The target is the GyrI-like small molecule binding protein from Bacillales.

Target sequence: MYAEGEQVKIYAELEYVGDQDEITIYHAASPFYFPMTEKTRNIEIPFPMEEPLLQTTLKNGEPLKEEYKRAGGYGSQDEKEYVEFMKKFLNEEFLPGYYVMNGYADFFVETENEGEKVKEDYRIKAQIDFIVSGIE

Starting binder sequence: MEELREELLRRMEEVFRELKREFPDADRMIGFIFYAYSPNGGAEVFRGRAFAIPVRVDGEVTLLSFEFRRGESVDEFFERVRREVAEFRRRFRR

Folding the sequences together gives this model.
Amino acid sequence: MYAEGEQVKIYAELEYVGDQDEITIYHAASPFYFPMTEKTRNIEIPFPMEEPLLQTTLKNGEPLKEEYKRAGGYGSQDEKEYVEFMKKFLNEEFLPGYYVMNGYADFFVETENEGEKVKEDYRIKAQIDFIVSGIE
Amino acid sequence: MEELREELLRRMEEVFRELKREFPDADRMIGFIFYAYSPNGGAEVFRGRAFAIPVRVDGEVTLLSFEFRRGESVDEFFERVRREVAEFRRRFRR
Repeated sequence: MYAEGEQVKIYAELEYVGDQDEITIYHAASPFYFPMTEKTRNIEIPFPMEEPLLQTTLKNGEPLKEEYKRAGGYGSQDEKEYVEFMKKFLNEEFLPGYYVMNGYADFFVETENEGEKVKEDYRIKAQIDFIVSGIE
Repeated sequence: MEELREELLRRMEEVFRELKREFPDADRMIGFIFYAYSPNGGAEVFRGRAFAIPVRVDGEVTLLSFEFRRGESVDEFFERVRREVAEFRRRFRR
């Protein structure tokens, strides 16, 4: 549980362990996705991802780390309650509520099967949740 | 909290190495850790943790994935991991 106004930092890490010194992973703008739901208002906070094809080197035993940055948006076609929440969310830390983040990593590694290149797809999921309280 | 991270990694690496001895084409383990904390308070909350081990059998890759669940002890988690590995072993070995 966190008090309103307390800083909350959210991170993801991805670590390779194996026989090589490093591997190359291929992903969109980031391998990490941070979609979140605020459960007291039942608002799904999207995590849009631009989809260039980028690559990152993972060194054996050295985690790749990324901090969550608030994301999402709103438009004229969204319901007013959602718009009002998102305006505050994007301009403030965390409003009081119960947050569930179903984070995941999404990337692939290129391998060879009998001389042919193959994508080895990964989608690895983990969940966290926390409470932000505005009232003592 | 670092002790939990280190124990999960150590024990999952043991599972990976056992798999690699039986399936030499189990080339890698990928760990994914997801967490929140307050840097000013120094406190950490529950960390979401998952592991993936691709295993190649007959040219096809099976991705064994394990997510550490809220309310699960480390021992309960690894009992489940070992059960799933044993089921995988039985499907692909005689």

All structures are modeled, and the effects on binding are computed estimates that no experiment has tested.

The binder mutant M29W is predicted to bind more weakly than the starting sequence. On the binder's first strand, either residue forms a backbone hydrogen bond with target V17 and rests against it, so the larger ring finds no new partner. Elsewhere, binder D27 and R56 gain polar contacts while binder E13 and P39 lose packing, leaving no clear cause for the decline. The mutation is discarded.

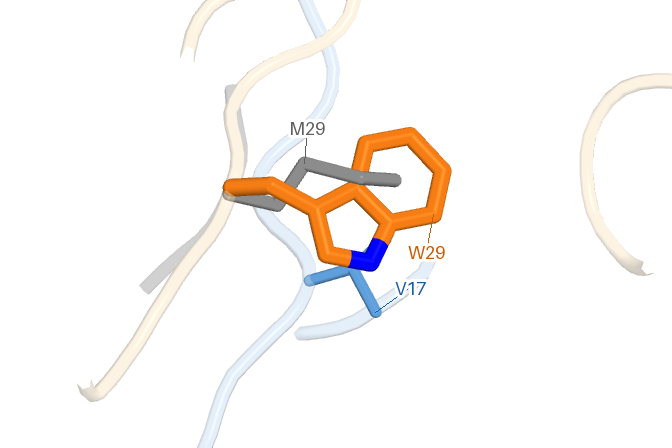
M29W beside target V17, with the old side chain in gray, the new one in orange and the target in blue. These views use one predicted model apiece and draw its polar contacts as dashes; the text follows the consensus of the predictions, so the two can differ.

Y37Q/A50K leaves predicted binding essentially unchanged and is not retained. Glutamine preserves the first strand's backbone bond to target K9 but gives up the tyrosine's packing against K9 and Y11. On the second strand, A50 only grazes target I124 and K125, and lysine finds no lasting partner. Backbone pairing may therefore matter more than the ring at position 37.

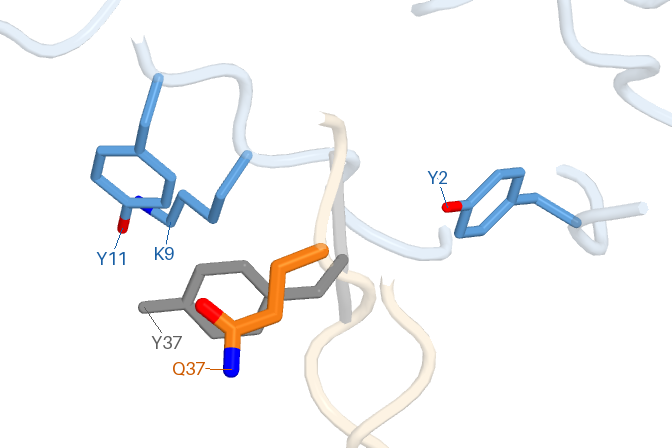
Y37Q with target Y2, K9 and Y11.

K20R/M29F scores level with the parent sequence, which stays in place. Arginine supplies the same positive charge as lysine on the first helix and maintains the salt bridge to target D19. Phenylalanine reproduces the contacts of methionine with target V17, so an aromatic ring as such does not explain the tryptophan result.

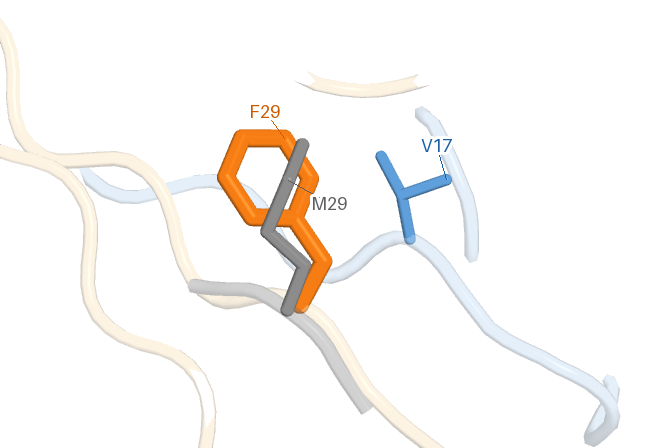
M29F beside target V17.

R47H/R49N is computed to be favorable and becomes the parent sequence. Loop position 47 only brushes target I128, and second-strand position 49 only brushes target A126, both before and after mutation. Removing two long, charged side chains near this nonpolar patch may help, but the contacts do not explain the gain, and neither mutation can be credited alone.

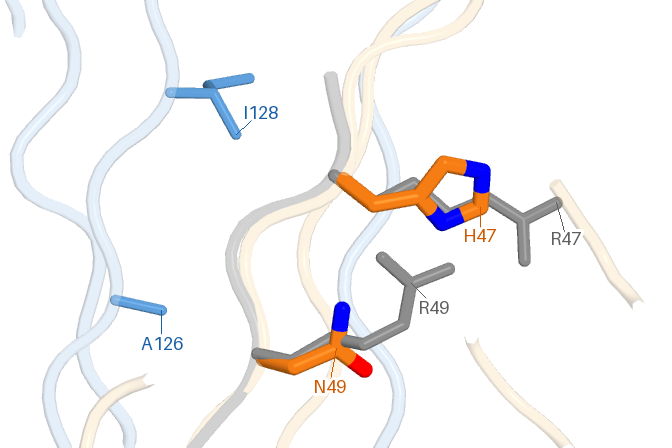
R47H/R49N with target A126 and I128.

Against this new parent, K20R/Y37E is neutral by the score and is set aside. The salt bridge to target D19 again survives. Glutamate at position 37 keeps the backbone bond to target K9 and still lies against Y11, but it forms no salt bridge with K9 despite their opposite charges.

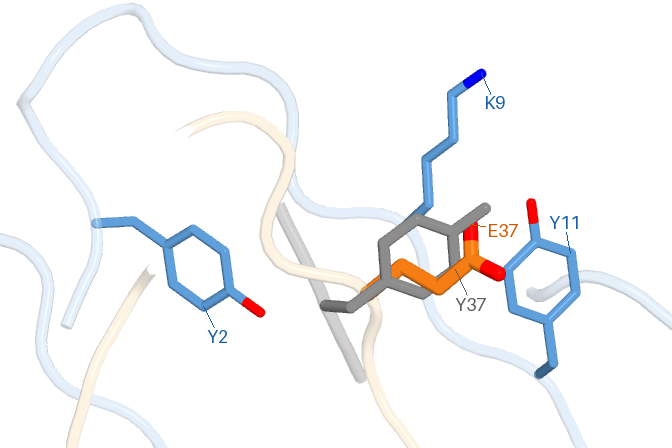
Y37E with target Y2, K9 and Y11.

Predicted binding is reduced by F32W/R56K, and the pair is rejected. Binder F32 projects from the first strand into a largely hydrophobic pocket that includes target L14, F32, Y104, A105, I124 and A126. Tryptophan keeps these neighbors but loses target K125, while second-strand position 56 remains peripheral, near target N113. Crowding of the pocket is plausible, although the two mutations are not separated.

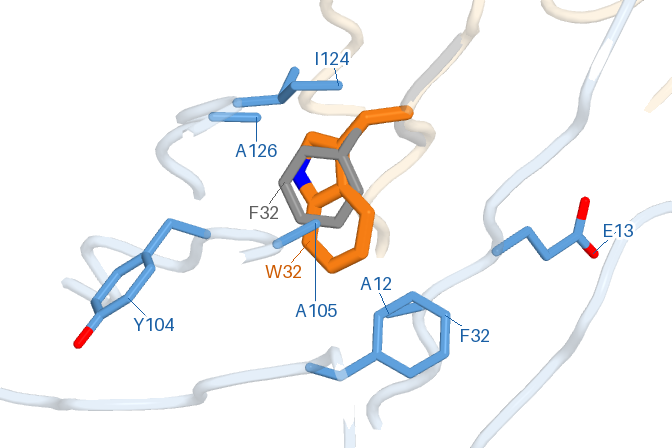
F32W among target A12, E13, F32, Y104, A105, I124 and A126.

The mutant M29L/A52V is predicted to bind about as well as the parent sequence and is not adopted. Leucine maintains the contacts with target V17, and valine on the second strand meets target Y122 and I124 as alanine does. Binder R28 gains a hydrogen bond to target Y122 while binder P54 and L63 lose contact with that ring, which suggests a rearrangement without net benefit.

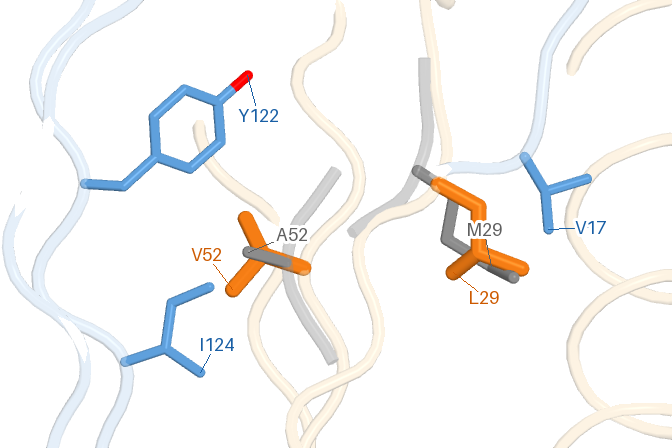
M29L/A52V with target V17, Y122 and I124.

L9Q/A43L scores above the parent sequence, and both mutations are carried forward. Glutamine on the first helix lies at the fringe of the interface, near target E15 and V17. Loop residue A43 has no persistent partner, whereas leucine reaches target Y2. Among other shifts, binder D27 gains a backbone bond to target D19. The added hydrophobic contact is a reasonable explanation, but the contribution of leucine is not isolated.

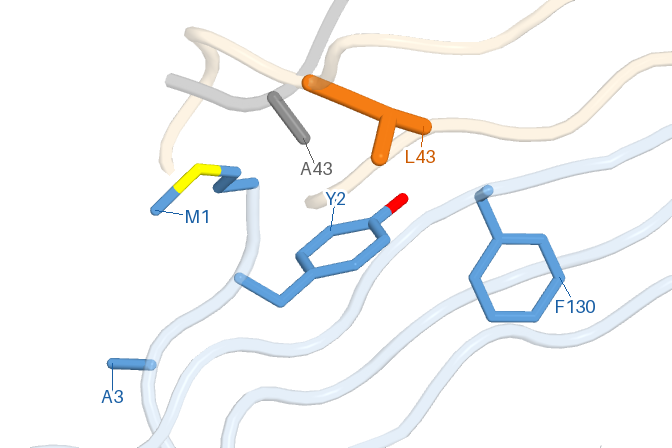
A43L with target M1, Y2, A3 and F130.

The single mutant F32L is predicted to bind more tightly and replaces the parent sequence. Leucine retains target L14, F32, Y104, A105, I124 and A126 as neighbors and relinquishes G103 and K125, while binder F34 gains contact with target Y104. A smaller, branched side chain may fit the pocket with less strain, an interpretation consistent with the decline of the F32W-containing mutant.

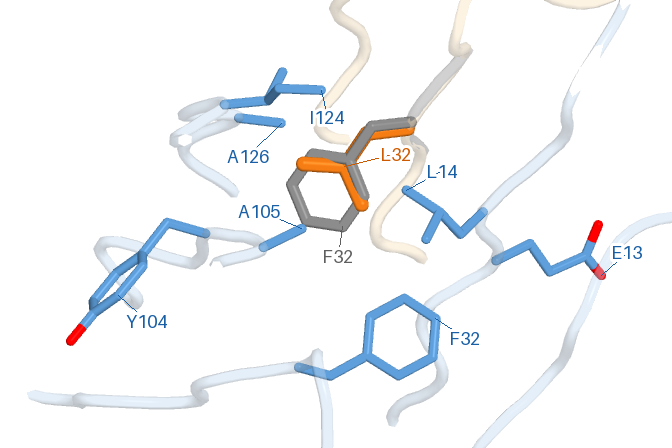
F32L among target E13, L14, F32, Y104, A105, I124 and A126.

R28Y makes no appreciable difference to predicted binding, so arginine stays. At the start of the first strand, R28 lies against target Y16, forms a salt bridge with E120 and donates a hydrogen bond to Y122. Tyrosine sacrifices the salt bridge but keeps the other interactions and adds packing against Y122, which may compensate.

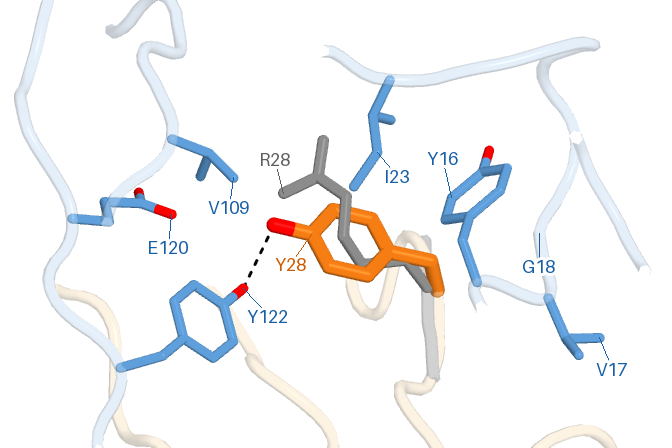
R28Y with target Y16, V17, G18, I23, V109, E120 and Y122.

F46W is computed to be neutral and is not kept. This loop residue binds target D129 through a backbone hydrogen bond, which either aromatic residue can supply, and the larger ring adds no contact of its own.

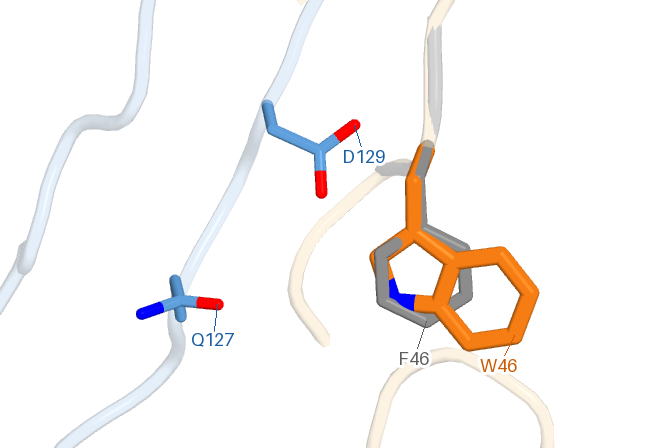
F46W beside target Q127 and D129.

With S38N, the score is about that of the parent sequence, which is retained. The loop serine forms hydrogen bonds with target E6 and the backbone of Q7, whereas asparagine only skims both residues. These bonds apparently contribute little, perhaps because water competes for the same groups.

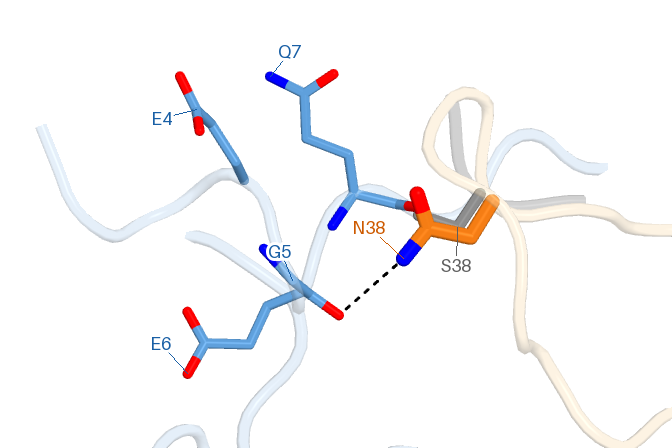
S38N with target E4, G5, E6 and Q7.

G31Y leaves predicted binding much as it was and is dropped. The first strand's backbone bond to target E15 persists, and the ring acquires no partner. Because side chains alternate along a strand, position 31 probably faces away from the hydrophobic surface occupied by binder I30 and L32.

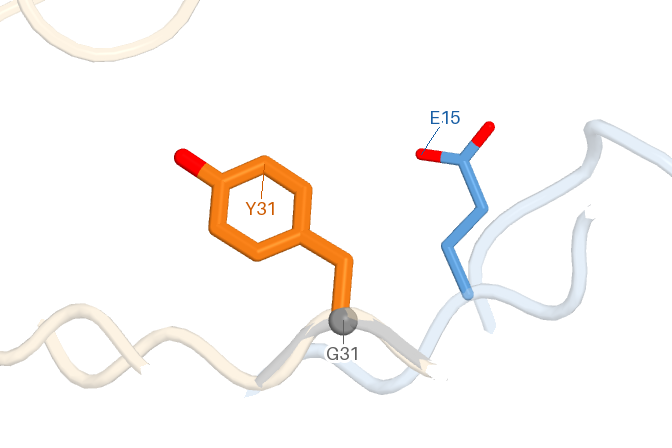
G31Y beside target E15.

K20R/G41N is neither superior nor inferior by the score, and the parent sequence stands. Arginine once more pairs with target D19, while loop position 41 makes only marginal contact with target E6 as either glycine or asparagine.

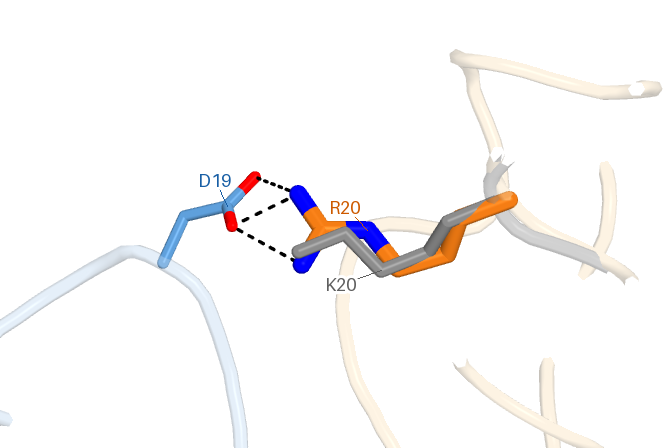
K20R beside target D19.

E44L is computed to be unfavorable and is rejected. The loop glutamate lies against target I131 and shares a backbone hydrogen bond with it. Leucine loses both interactions and merely approaches target Y2, while binder F34 loses contact with target A126 and I128. Since a backbone bond disappears, the mutation probably repositions the loop, with consequences for the neighboring core.

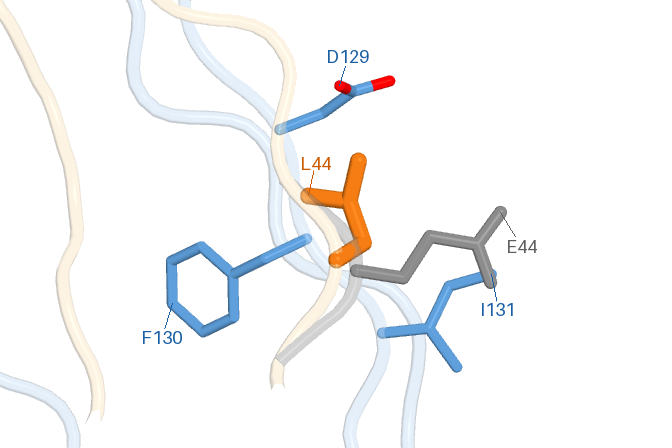
E44L with target D129, F130 and I131.

R28H/P39G scores far below the parent sequence and is discarded. Histidine still touches target Y16 but, being shorter and mostly uncharged, loses the salt bridge to E120 and the hydrogen bond to Y122. Glycine removes the loop proline's packing against target Q7 and K9 and probably loosens the backbone. Binder E13 also comes close to the like-charged target E15. Either mutation, or both, could account for the large decline.

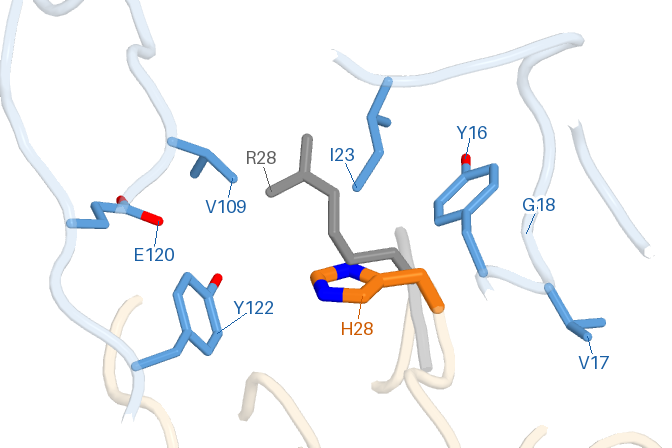
R28H with target Y16, V17, G18, I23, V109, E120 and Y122.

The best design overall carries L9Q/F32L/A43L/R47H/R49N. It scores far above the starting sequence, and its interface is predicted with confidence.

Final binder sequence: MEELREELQRRMEEVFRELKREFPDADRMIGLIFYAYSPNGGLEVFHGNAFAIPVRVDGEVTLLSFEFRRGESVDEFFERVRREVAEFRRRFRR

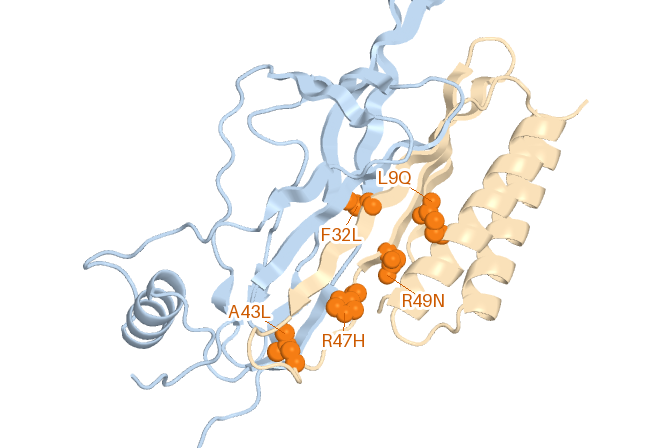
The final complex, with the target in pale blue, the binder in pale orange and side chains that differ from the start as orange spheres.

The predictions favor a binder that pairs a strand with the target's backbone, here through binder M29, G31, I33, Y35 and Y37 opposite target V17, E15, E13, Y11 and K9. The intervening binder residues I30, L32 and F34 supply the hydrophobic core, and leucine is preferred to phenylalanine at position 32. A binder loop provides a second attachment: E44 and F46 form backbone bonds with target I131 and D129, while the nonpolar L43 and V45 cover target F130 in the final model.

Around this core, the modeled interface accepts lysine or arginine at binder position 20, opposite target D19, and arginine or tyrosine at position 28, where both can hydrogen bond to target Y122. Histidine and asparagine at binder positions 47 and 49 are jointly favored over two arginines, whereas positions 31, 37, 38, 41 and 46 tolerate the substitutions examined. The predictions argue against tryptophan at position 29, leucine at position 44, and the pairs F32W/R56K and especially R28H/P39G. They suggest filling the pocket without crowding it, while preserving backbone pairing and the anchors at the ends of the paired strand.